# Side-chain swaps in a minibinder for a Streptomycetaceae ATP/GTP-binding protein

The starting design is a 72-residue minibinder that lays one of its strands alongside a strand of the target, with its helices making further contacts nearby. The target is an ATP/GTP-binding protein from Streptomycetaceae, or possibly one domain of it.

Target sequence: MGILPRFDGEKPKKSKTKHKRKVSVEAVARRAVEKLTLPKPVIRTSPDEDDVQVVGVPTWMWVQRSTWVPVTQTAEVPGLTVTATARPHRAVWSMGEGGAVTCTGPGTPYSGKFRPEEQSPDCGYTYRMSSLAEPGRKFAVSVQVGWDVEWHGGGRAGRVPGLVIAAERPIEVDEVQAVVVR

Starting binder sequence: QTLIERIIDYVIEALKPILEKYKDLDDPEAIVRYIPPGEGSPKGTLEVPRSVDISDEDVEETLAIVRKYLGQ

The predicted pose of the binder on its target:
């Protein structure tokens, strides 16, 4: 029926005794990982994400730098501290036309030092169709940022695969022509 | 927001001199303006107006710059 109690010196107990640990390093590591609050990525583009992208014009996309930074947390029990660190390592973009673009970093912010016709050196996309046929005349653009988590403590270390944080926003894409008018 | 406001941020240095030359018109749409897509017009249009205030040379240069931006 029940479990018979044991005295000290016979078996380890769930303990009133200080300094005995019943919690594995892996369990404390899980606690440290669960404390991680990973920032939601902020989608940025050129032309500006609040404005219009243009069919045939290279769109530059990037994740705002403040959301692409390592995050660290700790968990502890008496005699053991475990530290978990999460680092972003890739971004998977859906631009609304059915495919995916994988970038290995946050992307390069466009600035006036680049020529306007230039493609992003590391994270870019060129639209083939307008978003006119979509709800609200906008594509649903998303980014999924993959995070590597490593932890260490108590002479042990490990990794936690598969953490993804995502964001989505609507983006308008126009097909555009240029003419002289009187 | 209009495409014109972003053109200033993203257009090559050649358009900046034209914009500066005509800044005293106090009309950012005097050089180039954007007409969004609408009913019966599925494309947006970057219009380059001709006027007595702007030389024909600058109009044609503006059109060439804008078309280069569009990849056209």
């Amino acid at each position: 029926m029940g479990i018979l109690p044991r005295f000290d010196g016979e078996k380890p107990k769930k303990s009133k005794t200080k300094h005995k640990r019943k919690v594995s390093v892996e369990a404390v590591a899980r606690r440290a990982v669960e404390k991680l609050t990973l920032p939601k990525p902020v989608i940025r583009t050129s032309p500006d994400e609040d404005d219009v992208q243009v069919v045939g014009v290279p769109t530059w996309m990037w994740v705002q730098r403040s959301t692409w930074v390592p995050v660290t947390q700790t968990a502890e029990v008496p005699g053991l501290t475990v530290t978990a660190t999460a680092r972003p390592h890739r971004a998977v973009w859906s631009m609304g036309e059915g495919g995916a673009v994988t970038c290995t970093g946050p992307g390069t912010p466009y600035s006036g030092k680049f020529r306007p016709e230039e493609q992003s050196p590391d994270c870019g996309y060129t639209y083939r169709m307008s978003s006119l046929a979509e709800p609200g005349r906008k594509f649903a653009v998303s980014v999924q940022v993959g995070w590597d988590v490593e932890w260490h403590g108590g002479g042990r270390a490990g990794r936690v695969p598969g953490l993804v944080i995502a964001a989505e926003r609507p983006i308008e894409v126009d097909e555009v022509q240029a003419v002289v008018v009187r | 927001q209009t495409l014109i406001e972003r053109i200033i941020d993203y257009v090559i240095e050649a358009l900046k001199p034209i914009l500066e030359k005509y800044k005293d018109l106090d009309d950012p749409e005097a050089i180039v303006r954007y007409i969004p897509p609408g009913e019966g017009s599925p494309k947006g249009t970057l219009e380059v107006p001709r006027s007595v205030d702007i030389s024909d040379e600058d109009v044609e240069e503006t059109l060439a710059i804008v078309r280069k931006y569009l990849g056209q």

All structures and binding effects here are model predictions, and experiments might show otherwise.

Binder strand 2 pairs with target residues E175 to V181 through backbone hydrogen bonds from G44, L46, V48 and R50. Helix 2 covers target V176, A178 and V180, while helix 1 meets the target loops around P47, V54 and Y110. Each mutant is compared with the parent sequence, meaning the best design up to that point.

## Strand 2 and the loop leading into it

The first mutant carries P49V, in strand 2, where the proline only grazes target V181. Its predicted affinity rises above that of the parent. The valine packs against V181, and helix 1 picks up contacts with target P47, V54 and Y110, although some packing is lost elsewhere. Valine suits a strand better than proline does and offers a nonpolar surface to a nonpolar neighbour, which may explain the gain. P49V joins the parent sequence.

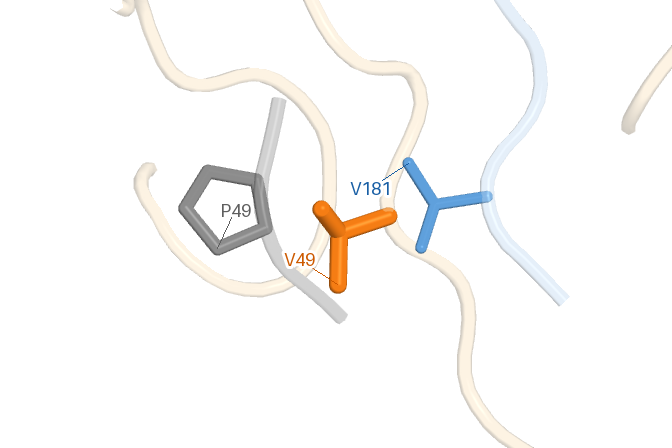
P49V beside target V181, with the old side chain in gray, the new one in orange and target residues in blue. In every panel, a dashed line is a polar contact in that particular model; only those that persist from model to model count as bonds in the text.

S41R changes a loop serine that lightly touches target Q177. What it produces is much weaker predicted binding. The arginine finds no steady partner, and distant contacts rearrange, with binder R6 losing its hydrogen bonds to target Y110 and G112. A long, charged side chain may fit this loop poorly, but the local contacts do not explain so large a drop.

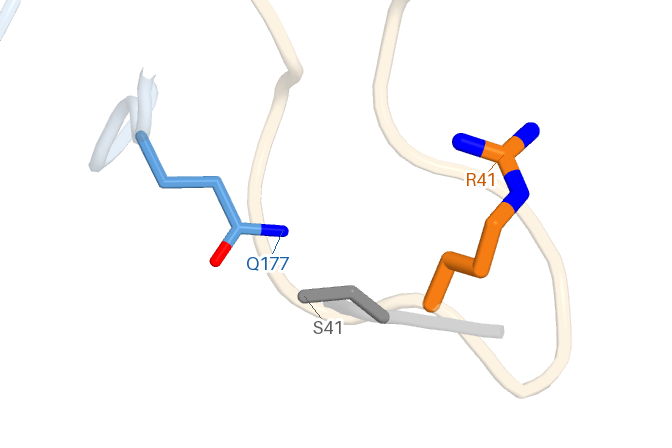
S41R and target Q177.

K43R alters a lysine in the same loop that packs on target E175 and Q177 and forms a salt bridge with E175. After this swap, the binder is predicted to bind more loosely. Arginine keeps all those interactions, and the only contact lost is a remote hydrogen bond from binder R6 to target G112. The cause is unclear, but conserving a charge does not guarantee the same predicted affinity.

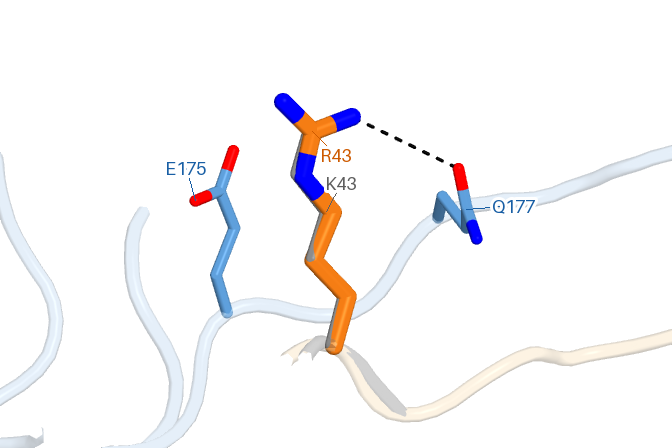
K43R with target E175 and Q177.

P42W replaces a loop proline that just brushes target L132. Introduced into the binder, it gives a lower predicted affinity. The tryptophan does pack on L132, but binder P37 loses contact with target D174, and binder V49 with target V181. Proline may hold the loop in a useful shape that is worth more than the added nonpolar contact.

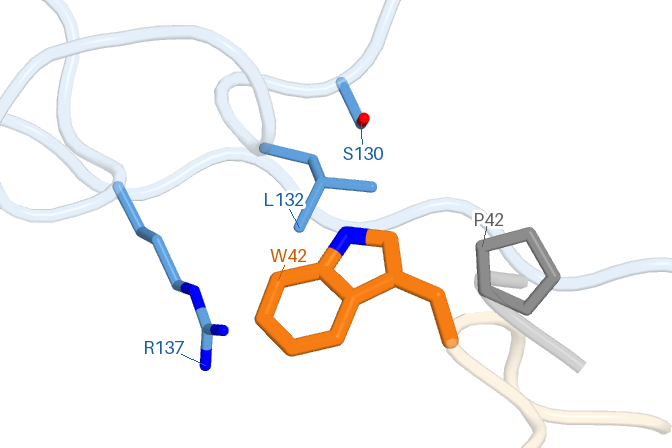
P42W near target S130, L132 and R137.

L46H falls within strand 2, where leucine packs on target V176 and makes backbone hydrogen bonds with Q177 and V179. The swap is predicted to destabilize the complex greatly. Histidine keeps the backbone bonds and touches target A178 instead of V176, while binder Y34, P37 and V49 all lose packing. A polar ring is probably ill suited to these nonpolar surroundings.

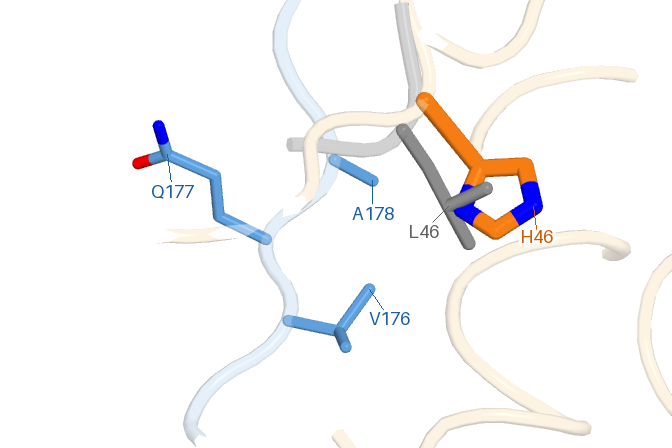
L46H opposite target V176, Q177 and A178.

I31T/R50F combines a swap in strand 1, where I31 has no steady target contact, with one in strand 2, where R50 sits close to the similarly charged target R182. This mutant's computed affinity exceeds the parent's. T31 also stays clear of the target, but F50 packs on V180, and target R182 gains a salt bridge with binder D56 and packing from binder V59. Relief of charge repulsion is a plausible reason, though neither swap is tested alone. Both enter the parent sequence.

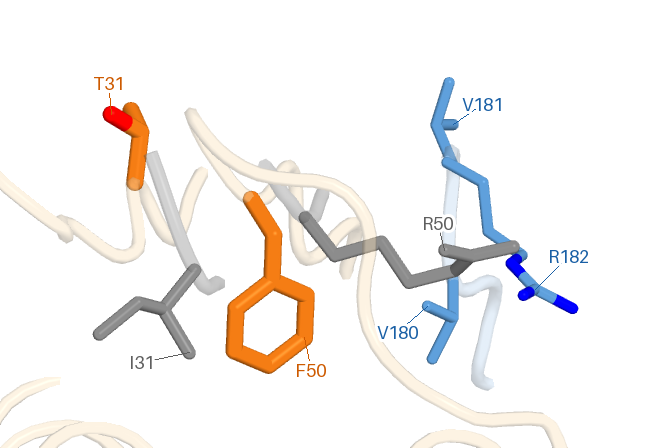
The I31T/R50F mutant, with target V180, V181 and R182.

## Helix 1 and the target's loops

K21F changes a helix 1 lysine that has no lasting contact with the target. Predicted binding is essentially unaltered, and the parent is kept. The phenylalanine makes no contact either, presumably because it lies too far away for its nonpolar surface to be of use.

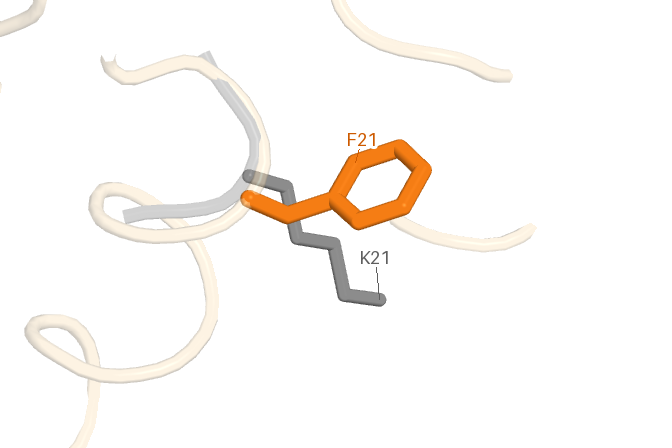
K21F, with no target residue close enough to be drawn.

Y10P removes a helix 1 tyrosine that packs on target R115 and P116. After Y10P, the binder is expected to bind about as before, so the swap is not adopted. Proline still touches P116. The start of the helix rearranges, gaining hydrogen bonds to target S46 and D48 while losing packing on P47, D51 and V54. Proline usually disturbs a helix, so these gains may be offsetting the losses.

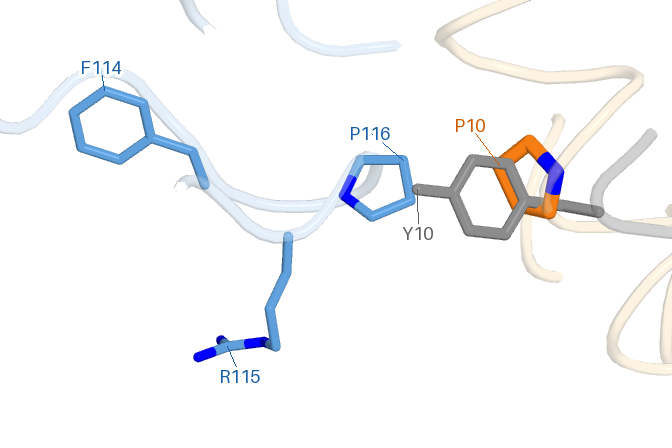
Y10P beside target F114, R115 and P116.

L3I/Y69R touches both helices. L3 packs on target P47, Q53, V54 and V57 and makes a backbone hydrogen bond to D51, while Y69 hydrogen-bonds to target R115 and packs on E117. Together the swaps compromise the predicted affinity. I3 keeps only P47 from the old set and adds P116. R69 forms a salt bridge with E117 but also brings its positive charge close to R115. Either the poorer fit at position 3 or that repulsion could be responsible.

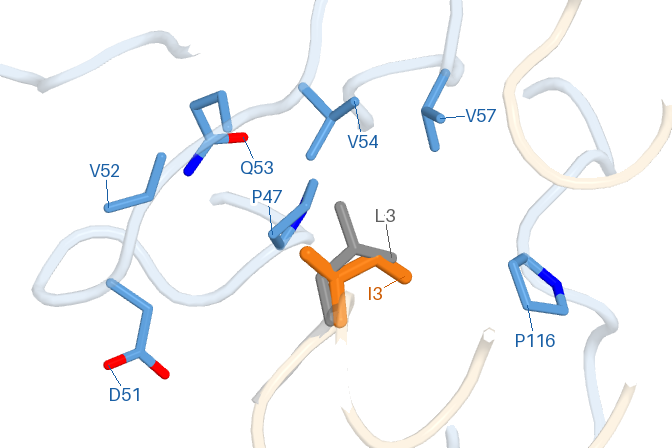
L3I among target P47, D51, V52, Q53, V54, V57 and P116.

L3Y changes the same leucine on its own, in its seat among target P47, Q53, V54 and V57. The modelled complex is destabilized. Tyrosine keeps P47, V57 and the bond to D51, and it reaches target P116 with both packing and a hydrogen bond, but it gives up Q53 and V54. Isoleucine loses those same partners, which suggests that leucine's shape suits this patch particularly well.

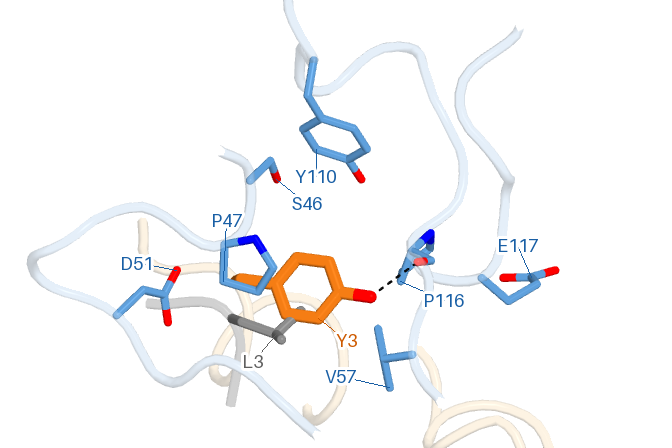
L3Y with target P47, D51, V57, Y110, P116 and E117.

## The paired strands and their flanking helices

G44N/V48I alters strand 2 residues that bond backbone to backbone with the target: G44 with E175 and Q177, and V48 with V179 and V181. The mutant's predicted affinity sinks below the parent's. The pairing survives, N44 adds hydrogen bonds to target D174 and E175 and packs on V176, and I48 packs on V180. However, binder I7 and Y10 lose target P116, and binder R6 loses its bond to F114. Extra bulk along the strand may shift helix 1 away from that loop, though the swaps cannot be judged separately.

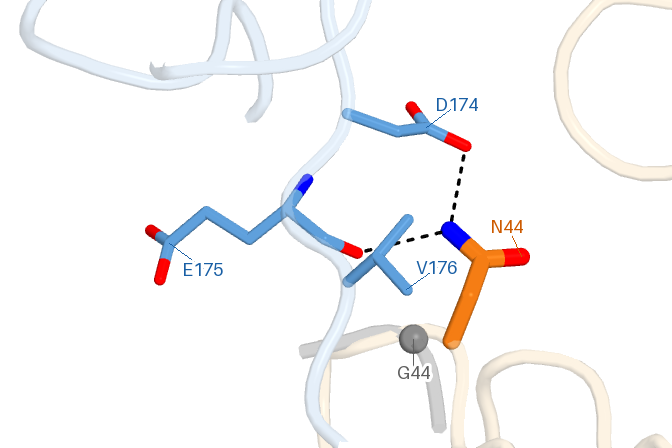
G44N next to target D174, E175 and V176.

L63F/L70H replaces helix 2 leucines, of which L63 packs on target A178, V179 and V180 and L70 on V176. The pair leaves predicted binding about level and is not carried forward. F63 retains A178 and V180, and H70 retains V176. The rings seem to cover this surface about as well as the leucines do.

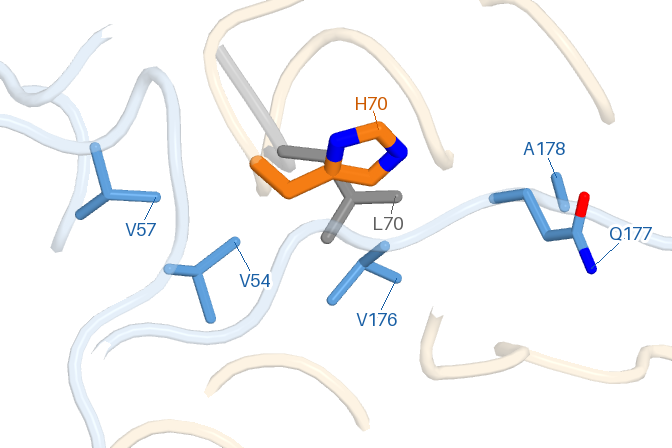
L70H with target V54, V57, V176, Q177 and A178.

R6P/L63K also involves the leucine that covers target A178 to V180. It pairs that swap with one at R6, which packs on target Y110 and P116 and hydrogen-bonds to Y110 and the backbone of G112 and F114. After these swaps, the binder is predicted to bind far more loosely. P6 has none of the hydrogen bonds and hardly reaches the target, K63 keeps only V180, and binder L3 loses its bond to D51 and its packing on V54. Proline strips away a polar anchor and may distort the helix, while lysine puts a charge on a nonpolar surface. Either or both could account for the drop.

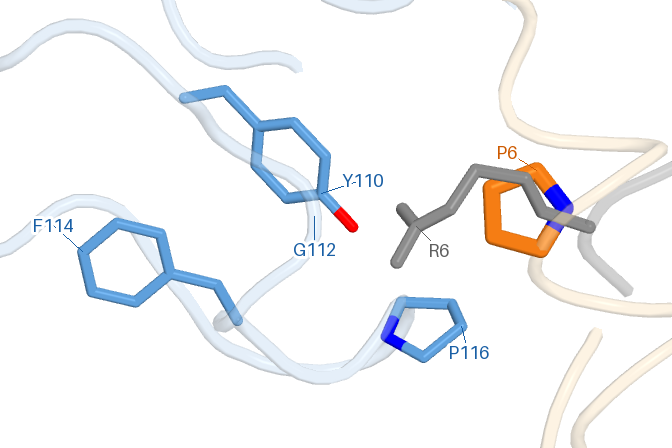
R6P facing target Y110, G112, F114 and P116.

L46R returns to strand 2, where the leucine in the current parent contacts the target only through backbone bonds to Q177 and V179. Introducing it reduces the predicted affinity. The backbone bonds remain, but binder L3 loses its hold on target D51, V54 and V57. Since histidine also does poorly here, a nonpolar side chain at position 46 may help keep the binder's parts aligned on the target.

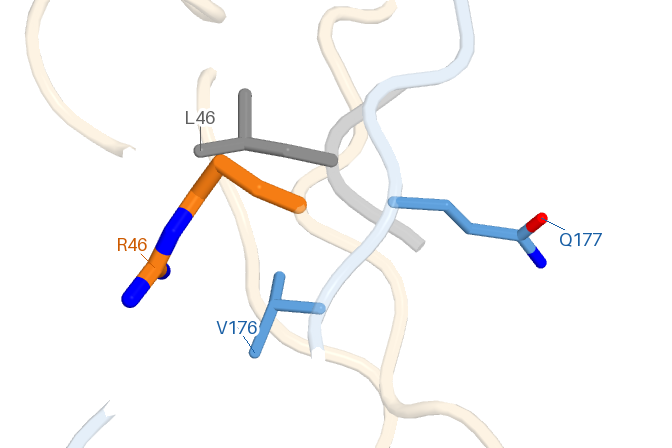
L46R opposite target V176 and Q177.

S41T/Y69T changes the loop serine that skims target Q177 and the helix 2 tyrosine that engages target R115 and E117. The stability of the modelled complex is about unchanged, and the parent stays. T41 has no steady contact, and T69 only brushes target V57, P116 and E117. Unless the swaps offset each other, the tyrosine's hydrogen bond seems dispensable, and position 41 accepts a small threonine more readily than arginine.

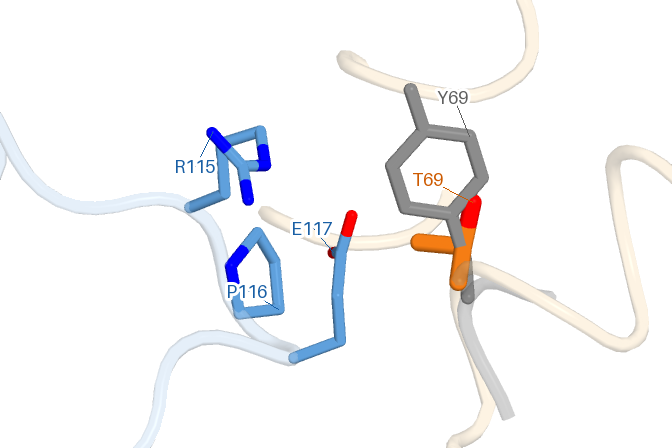
Y69T near target R115, P116 and E117.

## Side chains in and around the interface

A14D replaces a helix 1 alanine that makes no steady contact with the target. The mutant's computed affinity climbs above the parent's. The aspartate makes no steady contact either, so direct interactions do not explain the result. Target R115 lies nearby, and a longer-range attraction between opposite charges is one possibility. A14D becomes part of the parent sequence.

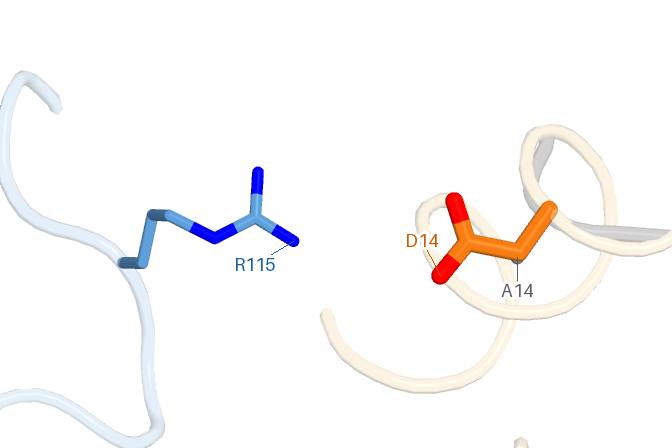
A14D and target R115.

L63H is a single swap of the helix 2 leucine that rests on target A178, V179 and V180. It produces much the same predicted binding and is left out. Like phenylalanine, histidine keeps A178 and V180 and lets go of V179, while binder E47 loses its packing on target V181. This position appears to accept several largely uncharged side chains that can cover A178 and V180.

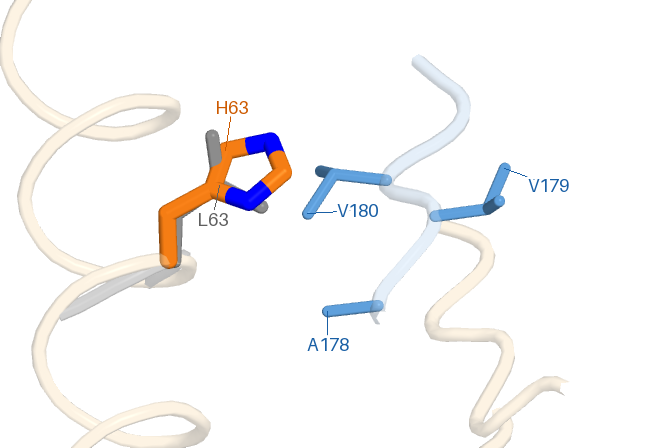
L63H over target A178, V179 and V180.

T45L changes a strand 2 threonine that hydrogen-bonds to target Q177 and packs on Q177 and V179. After T45L, the binder is expected to bind about as before, and the parent is retained. Leucine keeps only the packing on Q177, and binder F50 loses its backbone bond with target V181. Those interactions may contribute little, or the larger nonpolar side chain may make up for them.

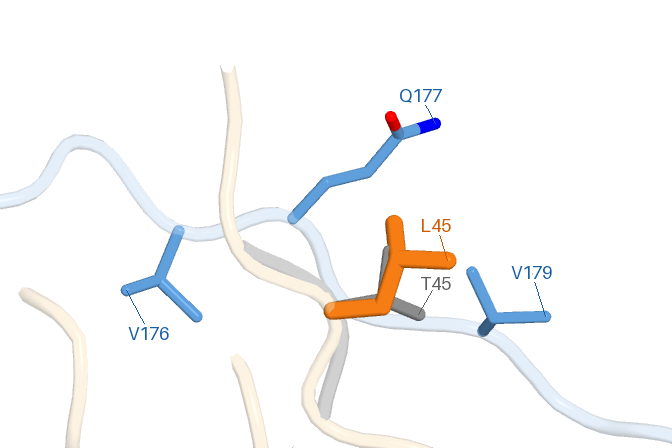
T45L alongside target V176, Q177 and V179.

## What the target wants from a binder

The best design overall carries A14D/I31T/P49V/R50F. It is predicted to bind far better than the starting design, and its interface is modelled with confidence.

Final binder sequence: QTLIERIIDYVIEDLKPILEKYKDLDDPEATVRYIPPGEGSPKGTLEVVFSVDISDEDVEETLAIVRKYLGQ

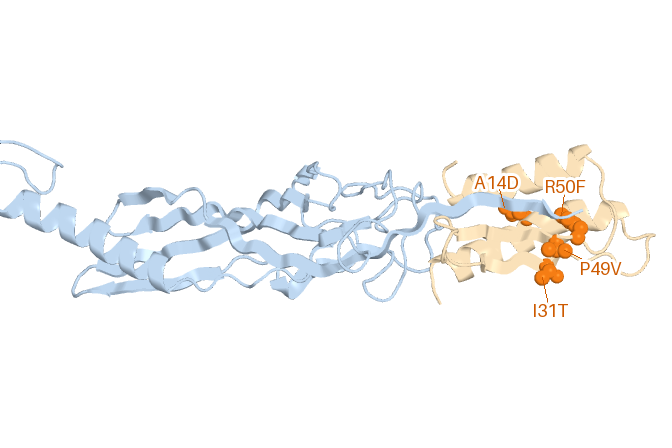
The whole final complex, with the target in pale blue, the binder in pale orange and the side chains that differ from the start as orange spheres.

The predictions favor a binder that pairs with target E175 to V181 through the backbone of positions 44, 46, 48 and 50, and covers the valines there with nonpolar side chains. They favor leucine at 46 and valine at 49. Phenylalanine at 50, tested only alongside T31, covers target V180 and avoids placing a positive charge beside R182. The loop leading into the strand does best with a small residue at 41, proline at 42 and lysine at 43, facing target E175.

On helix 1, the modelled interface favors leucine at 3 against target P47, V54 and V57, and probably arginine at 6 to bond with Y110 and the neighbouring backbone. Aspartate at 14 helps without a steady contact. Helix 2 covers target V176, A178 and V180 but allows more variety, accepting rings at 63 and 70. Positions 10, 21, 45 and 69 also tolerate at least one substitution.

The predictions argue against histidine or arginine at 46, bulky residues at 41 and 42, and the combination of proline at 6 with lysine at 63. They also warn against judging a swap by its new contacts alone, since added packing or hydrogen bonds in one place often come with losses elsewhere on this target.